Client: The target is a BON domain-containing protein from Planctomycetota: MLGKQGIPDKVLQKKVNQRLVRAGLGSGCSIAATVRNGQVTLSGMLQRDNQRRAVLRAASGVDGVKQVVDQLKVQIRKTYGKG

The starting binder is a nanobody: QVQLAESGGGLVQPGGSLRLSCSASGGTSSIAIMGWYRQAPGKQRELVASIFWHVNGKTNYADSVKGRFTISRDNVEKRVYLEMNNLKPEDTAVYYCNAEAHDDNYWGQGTQVTVSS

This is the structural model for those sequences.
Amino acid sequence: MLGKQGIPDKVLQKKVNQRLVRAGLGSGCSIAATVRNGQVTLSGMLQRDNQRRAVLRAASGVDGVKQVVDQLKVQIRKTYGKG
Amino acid sequence: QVQLAESGGGLVQPGGSLRLSCSASGGTSSIAIMGWYRQAPGKQRELVASIFWHVNGKTNYADSVKGRFTISRDNVEKRVYLEMNNLKPEDTAVYYCNAEAHDDNYWGQGTQVTVSS
Repeated sequence: MLGKQGIPDKVLQKKVNQRLVRAGLGSGCSIAATVRNGQVTLSGMLQRDNQRRAVLRAASGVDGVKQVVDQLKVQIRKTYGKG
Repeated sequence: QVQLAESGGGLVQPGGSLRLSCSASGGTSSIAIMGWYRQAPGKQRELVASIFWHVNGKTNYADSVKGRFTISRDNVEKRVYLEMNNLKPEDTAVYYCNAEAHDDNYWGQGTQVTVSS
């Protein structure tokens, strides 16, 4: 399996998930990664846009990843006011 | 361990163009971001441009080079490029290739770009 076709999607997904946890995004962020044929699709919500780089970097640096698709959105809670 | 080698620097007249190339070798499988920094004499090294290795269309440029410089990558050949157009004397610097991999930053030895009449 690994010798002919590269890393299985399930293994990549586990590695990507581990990297996302270690990127320090546990509080207030809700991120999901889906892997198919070496393509990682990242979806969910960030608290602040400046967290996007760290998430993309974490996924992009996993051995065996061929492409990362960024579908992350930023929560609008920053503009939350009284009312 | 990632090794980086730059090429393409040189002397060019104002308004001219150069294309820098950087090849990556060694443990390149964990590269997440590559880019170019530059350092002029007596100044700090500054970001010029960066590109995600696996995220399409995701680049970053210093304001001073936007519209004039273009970063691109070739994942098969493990190279990153910087097309520099409409060069100005203030672009004169040593340009360094950079790779962000897993836990570290790796640097090339630099290539001199001189823009002078």

How does it sit?

Consultant: The structures and binding effects discussed here are all computed predictions, not measurements. Numbering runs sequentially along each chain, not by an antibody scheme.

In the binder's CDR1 loop, Ala32 and Ile33 lie against a target helix at Arg57. In CDR2, Phe52 and Val55 cover target Leu56, while His54 pairs backbones with target Val68 in a strand. In CDR3, Glu100 meets target Arg53 and Arg57.

Client: What about tyrosine in place of Ser30 and asparagine in place of His102? The serine grazes target Gly61, and the histidine hydrogen-bonds to target Arg19.

Consultant: Predicted binding is improved, so this mutant becomes the reference, the design that further changes build on. Tyr30 rests against target Asp63, Asn102 only brushes target Arg19, and binder Asp103 gains a salt bridge to that arginine. Binder His54 also switches hydrogen-bond partners. Either change could be responsible.

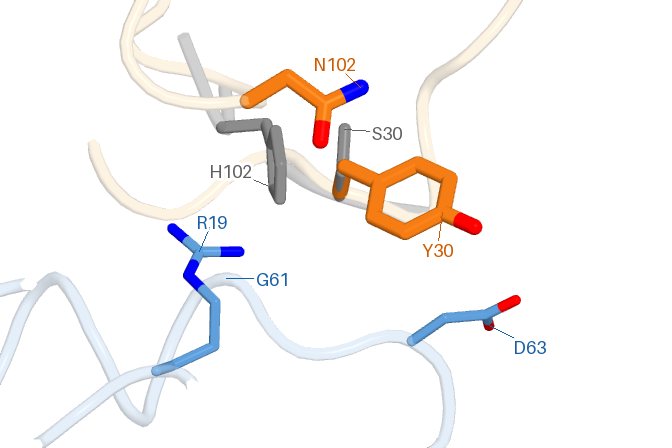
Tyrosine in place of Ser30 and asparagine in place of His102, with old side chains gray, new ones orange, and target Arg19, Gly61 and Asp63 blue. These views use one predicted model apiece and draw its polar contacts as dashes; the discussion ignores those that don't recur across predictions.

Client: And glutamine in place of Glu100, which forms salt bridges with target Arg53 and Arg57?

Consultant: Predicted binding is sharply reduced, and no reliable pose emerges. Glutamine is similar in size but neutral, so the negative charge probably matters.

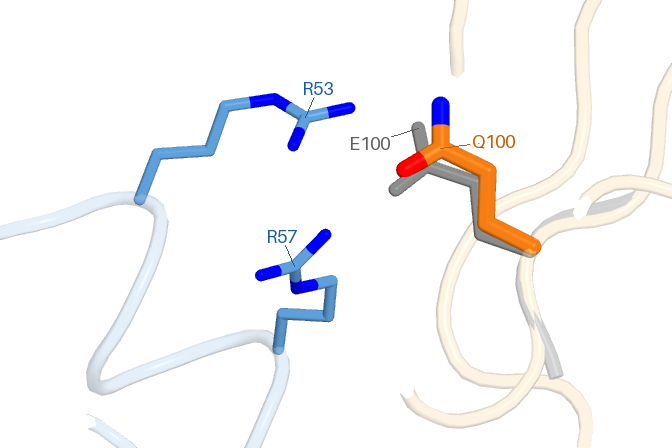
Glutamine in place of Glu100, overlaid on the reference pose beside target Arg53 and Arg57.

Client: Binder Phe52 lies against target Arg53, Leu56 and Arg57. What does leucine in its place do?

Consultant: It leaves predicted binding greatly reduced and the placement uncertain. Leucine is hydrophobic too, but may lack the broad, flat face needed to cover these side chains.

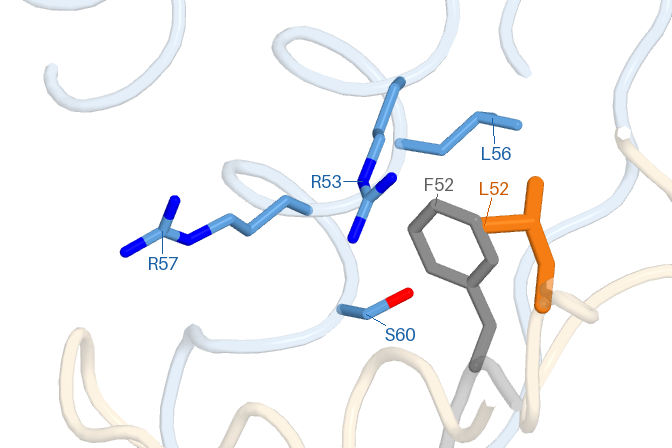
Leucine in place of Phe52, near target Arg53, Leu56 and Arg57.

Client: How about glutamate in place of Lys58? The lysine touches target Leu56 and pairs with target Asp70, but sits near the target's positive Arg52.

Consultant: Predicted binding is reduced. Glutamate keeps the Leu56 contact but brings a like charge to Asp70. That apparently costs more than any relief near Arg52 repays.

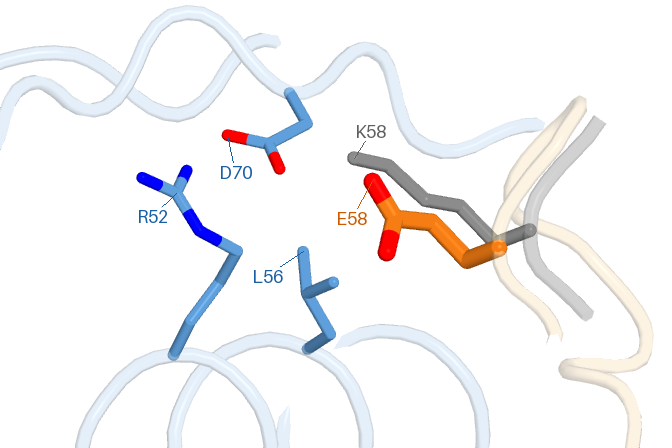
Glutamate in place of Lys58, with target Arg52, Leu56 and Asp70.

Client: What about tyrosine in place of Phe52, against the same helix?

Consultant: The reduction in predicted binding is large. The ring keeps target Leu56 but loses both arginines, and binder Lys58 slips off that leucine. The added hydroxyl may be hard to accommodate.

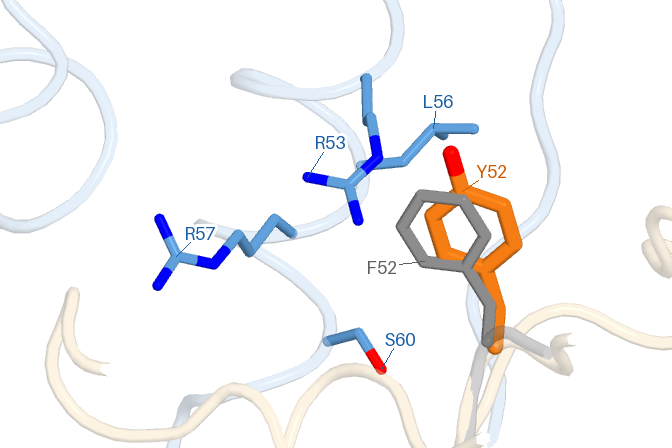
Tyrosine in place of Phe52, beside target Arg53, Leu56 and Arg57.

Client: And serine in place of His54? The histidine nestles against target Ser60, Val65 and Lys66, hydrogen-bonding to the backbone of the first two.

Consultant: Predicted binding is strongly reduced, without a dependable pose. Serine is probably too short to reach those backbone groups.

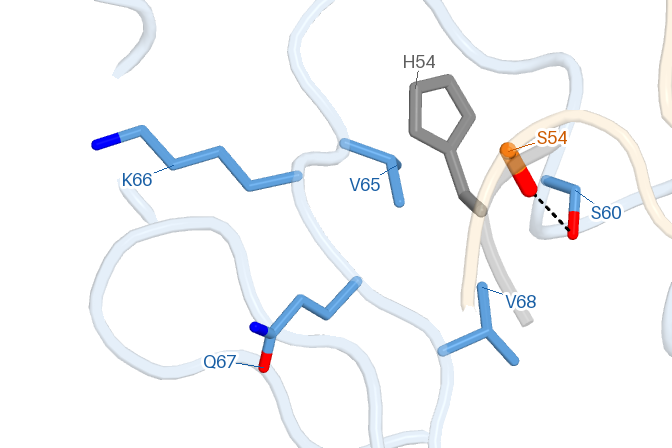
Serine in place of His54, with target Ser60, Val65, Lys66 and Val68.

Client: What happens with valine in place of Tyr30, which leans on target Asp63?

Consultant: Predicted binding is essentially unchanged, and the reference keeps tyrosine. Valine also touches Asp63, and binder Ser29 gains a hydrogen bond to it, so the ring seems dispensable.

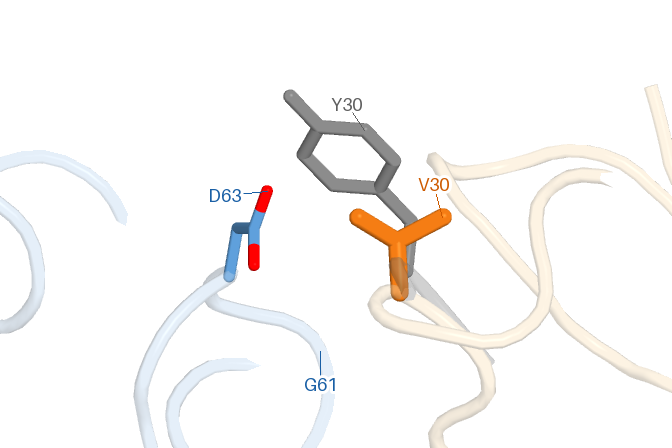
Valine in place of Tyr30, near target Gly61 and Asp63.

Client: Suppose tyrosine in place of Phe52, on the helix, comes with tryptophan in place of Lys58, the partner of target Asp70?

Consultant: Predicted binding is greatly reduced, and the complex is poorly defined. The tyrosine alone is already costly, so the tryptophan's share is unknown.

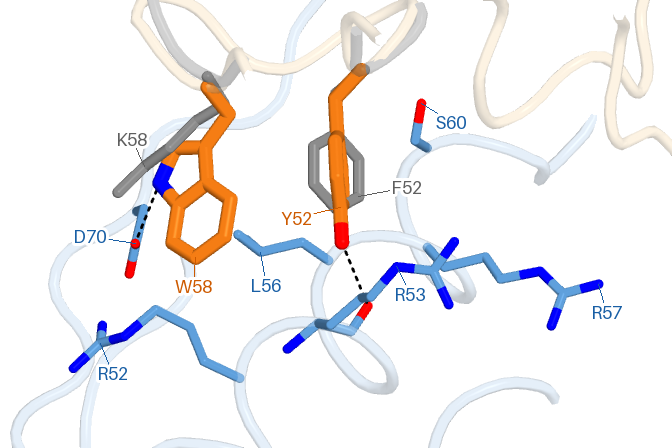
Tyrosine in place of Phe52 and tryptophan in place of Lys58, with target Arg53, Leu56, Arg57 and Asp70.

Client: Take histidine in place of Tyr30, by target Asp63, with phenylalanine in place of Glu100, by target Arg53 and Arg57.

Consultant: This mutant has much reduced predicted binding and no settled pose. Losing the acid is the likelier cause, given the glutamine result, though the histidine may contribute.

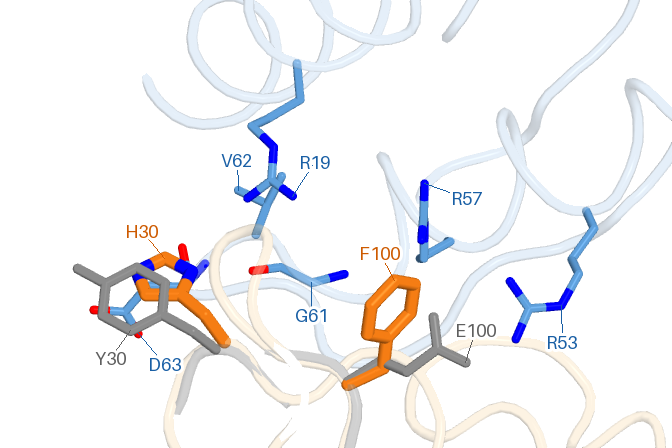
Histidine in place of Tyr30 and phenylalanine in place of Glu100, overlaid on the reference pose near target Arg53, Arg57 and Asp63.

Client: What about valine in place of Ala32? The alanine touches target Arg57 and Ser60, and its backbone hydrogen-bonds to that serine.

Consultant: Predicted binding is sharply reduced, with no trustworthy placement. A branched side chain may not fit so close to the helix.

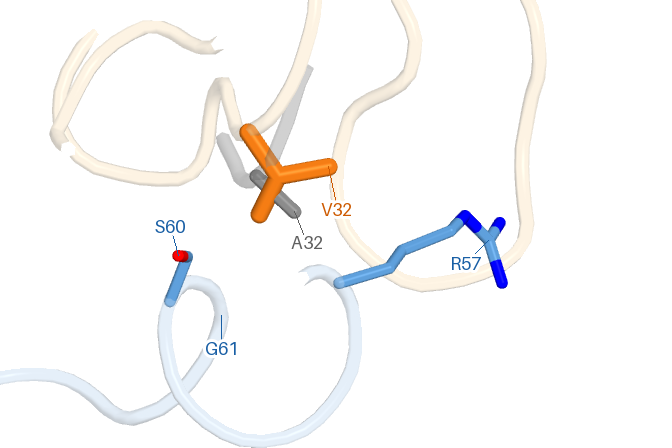
Valine in place of Ala32, beside target Arg57, Ser60 and Gly61.

Client: And tyrosine in place of Asn56, which only skims target Gln67 and Val68?

Consultant: Predicted binding is heavily reduced. Tyrosine skims the same residues, while binder His54 trades a hydrogen bond to the backbone of target Ser60 for one to target Lys66. These contacts don't explain so large a loss.

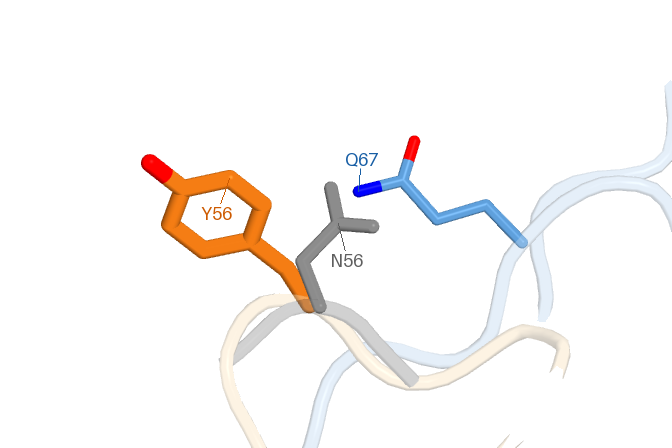
Tyrosine in place of Asn56, near target Gln67.

Client: Consider isoleucine in place of Val55 with asparagine in place of Asp103. The valine contacts target Leu56 and Val68, and the aspartate pairs with target Arg19 and Arg22.

Consultant: Together they leave predicted binding greatly reduced and the pose unresolved. Crowding at the hydrophobic contact, the lost charge, or both could account for it.

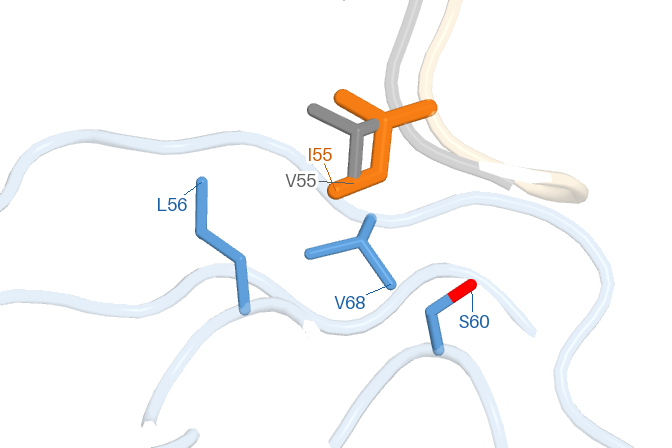
Isoleucine in place of Val55, with target Leu56, Ser60 and Val68.

Client: Binder Trp53 makes only glancing contact with target Ser60. What about asparagine in its place?

Consultant: Predicted binding is strongly reduced, with no convincing pose. So slight a contact cannot explain that; perhaps the tryptophan supports the shape of CDR2.

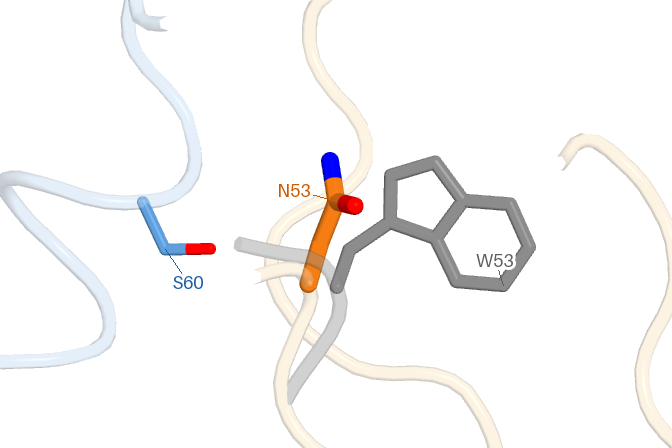
Asparagine in place of Trp53, overlaid on the reference pose by target Ser60.

Client: How about lysine in place of His54, whose side chain bonds to the backbone of target Ser60 and Val65?

Consultant: Predicted binding is improved, and this becomes the reference. Lysine keeps those bonds and the backbone pairing with target Val68, and also reaches the backbone of target Val62. Binder Ser29 gains a hydrogen bond to target Asp63, while binder Ala32 loses its own to target Ser60. A long side chain with a positive tip probably suits the carbonyl oxygens where the helix ends.

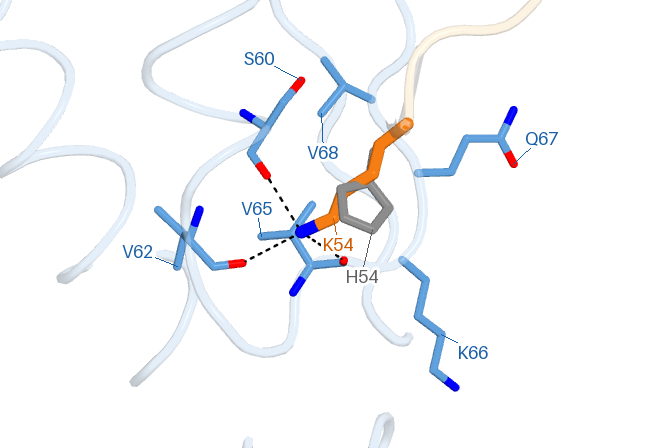
Lysine in place of His54, with target Ser60, Val62, Val65 and Val68.

Client: What of asparagine in place of both Tyr30, on target Asp63, and Ala32, on target Arg57 and Ser60?

Consultant: Predicted binding is much reduced. Asn30 has no stable contact, Asn32 keeps only Ser60, and binder Lys54 loses its bond to target Val62. Extra bulk at position 32 would fit the valine result, but neither change is isolated.

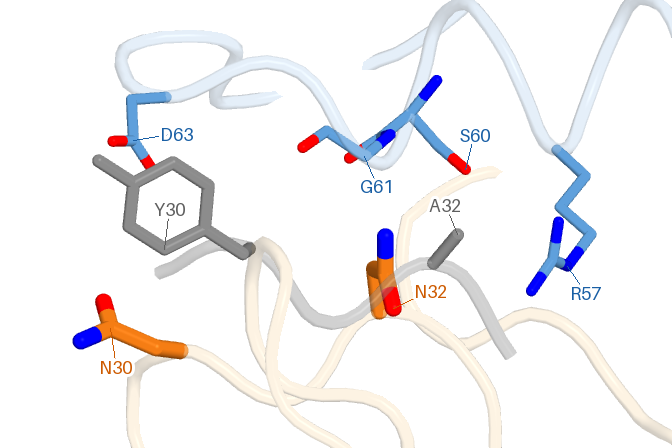
Asparagine in place of Tyr30 and Ala32, near target Arg57, Ser60 and Asp63.

Client: And asparagine in place of Ser29, which hydrogen-bonds to target Asp63?

Consultant: Predicted binding stays about the same, so serine remains. Asparagine touches Asp63 without the hydrogen bond, suggesting that bond is not critical.

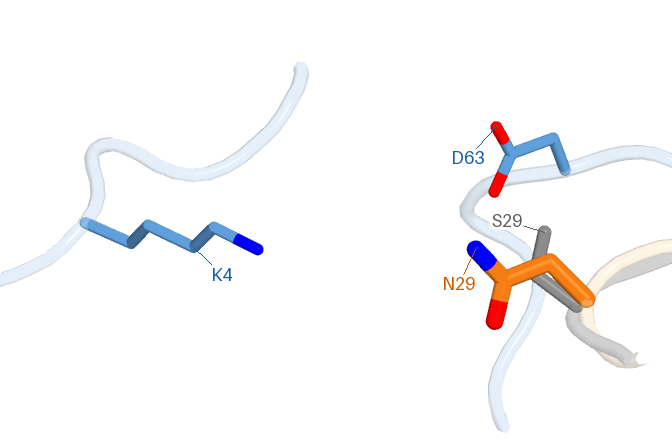
Asparagine in place of Ser29, with target Lys4 and Asp63.

Client: What about asparagine in place of Asp103 and histidine in place of Asp104? The former aspartate now pairs with target Arg19, Arg22 and Arg57; the latter just brushes Arg57.

Consultant: Predicted binding is reduced. Neither new residue holds a contact with the target. Removing negative charge beside these arginines likely weakens the attraction, though the two changes cannot be separated.

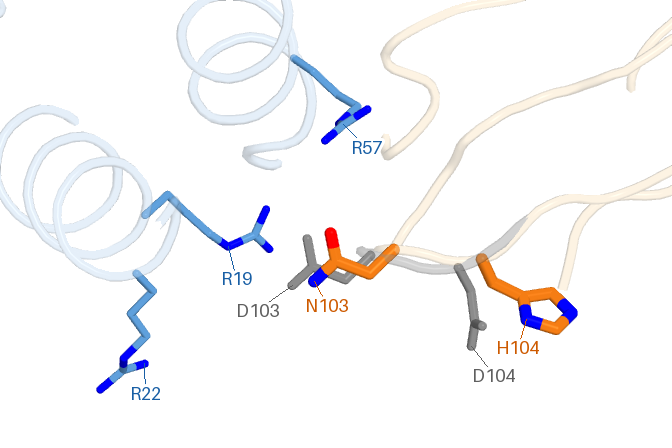
Asparagine in place of Asp103 and histidine in place of Asp104, with target Arg19, Arg22 and Arg57.

Client: How about glutamate in place of Ala32, on target Arg57 and Ser60, with glycine in place of Val55, on target Leu56 and Val68?

Consultant: Predicted binding is greatly reduced, and no clear pose forms. Glutamate may be too large despite the nearby arginine, and glycine removes a hydrophobic side chain; either could be the cause.

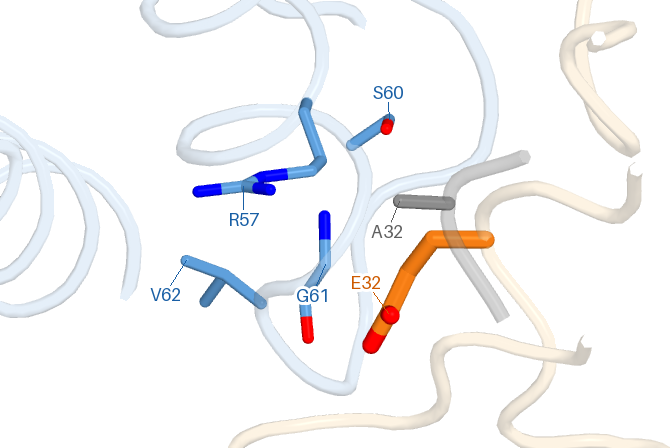
Glutamate in place of Ala32, near target Arg57, Ser60, Gly61 and Val62.

Client: And threonine in place of Ala101, which has no consistent target contact?

Consultant: That gives improved predicted binding and a new reference. Threonine itself only grazes target Arg57, but binder Glu100 now packs against that arginine. Binder Asn102 settles on target Arg19 and hydrogen-bonds to the backbone of target Ala58. The benefit may be indirect, through the shape of CDR3.

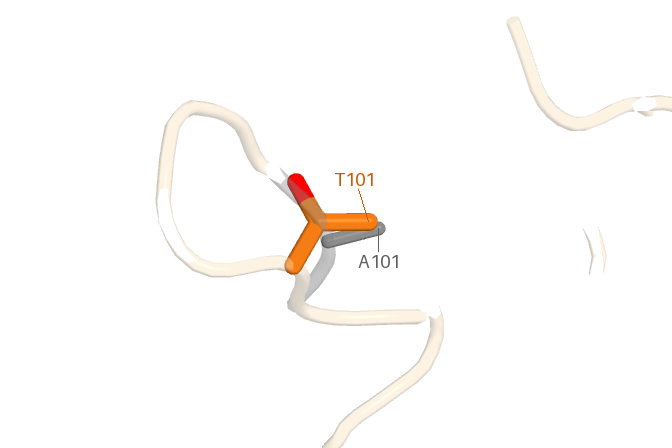
Threonine in place of Ala101, with no target residue near enough to be drawn.

Client: Which design is best overall?

Consultant: That mutant, carrying Tyr30, Lys54, Thr101 and Asn102, with predicted binding greatly improved over the start and a confidently modelled interface: QVQLAESGGGLVQPGGSLRLSCSASGGTSYIAIMGWYRQAPGKQRELVASIFWKVNGKTNYADSVKGRFTISRDNVEKRVYLEMNNLKPEDTAVYYCNAETNDDNYWGQGTQVTVSS

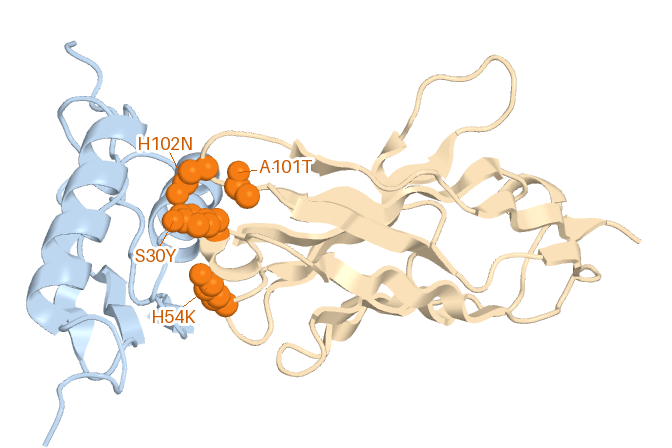
The whole final complex, with the target pale blue, the binder pale orange, and side chains that differ from the start as orange spheres.

Client: What does this target want from a binder?

Consultant: The predictions favor acids facing its arginines: binder Glu100 at target Arg53 and Arg57, and probably binder Asp103 at target Arg19. Along the helix they favor a small residue at binder position 32, phenylalanine at 52, and probably valine at 55. Binder position 54 does best with a long hydrogen-bond donor, lysine, and binder Lys58 suits target Asp70. Threonine helps at 101, while positions 29 and 30 tolerate some variation.

They argue against neutralizing the CDR3 acids, enlarging Ala32, putting leucine or tyrosine at 52, serine at 54 or an acid at 58. Binder Trp53 and Asn56 also look worth keeping, however light their contacts.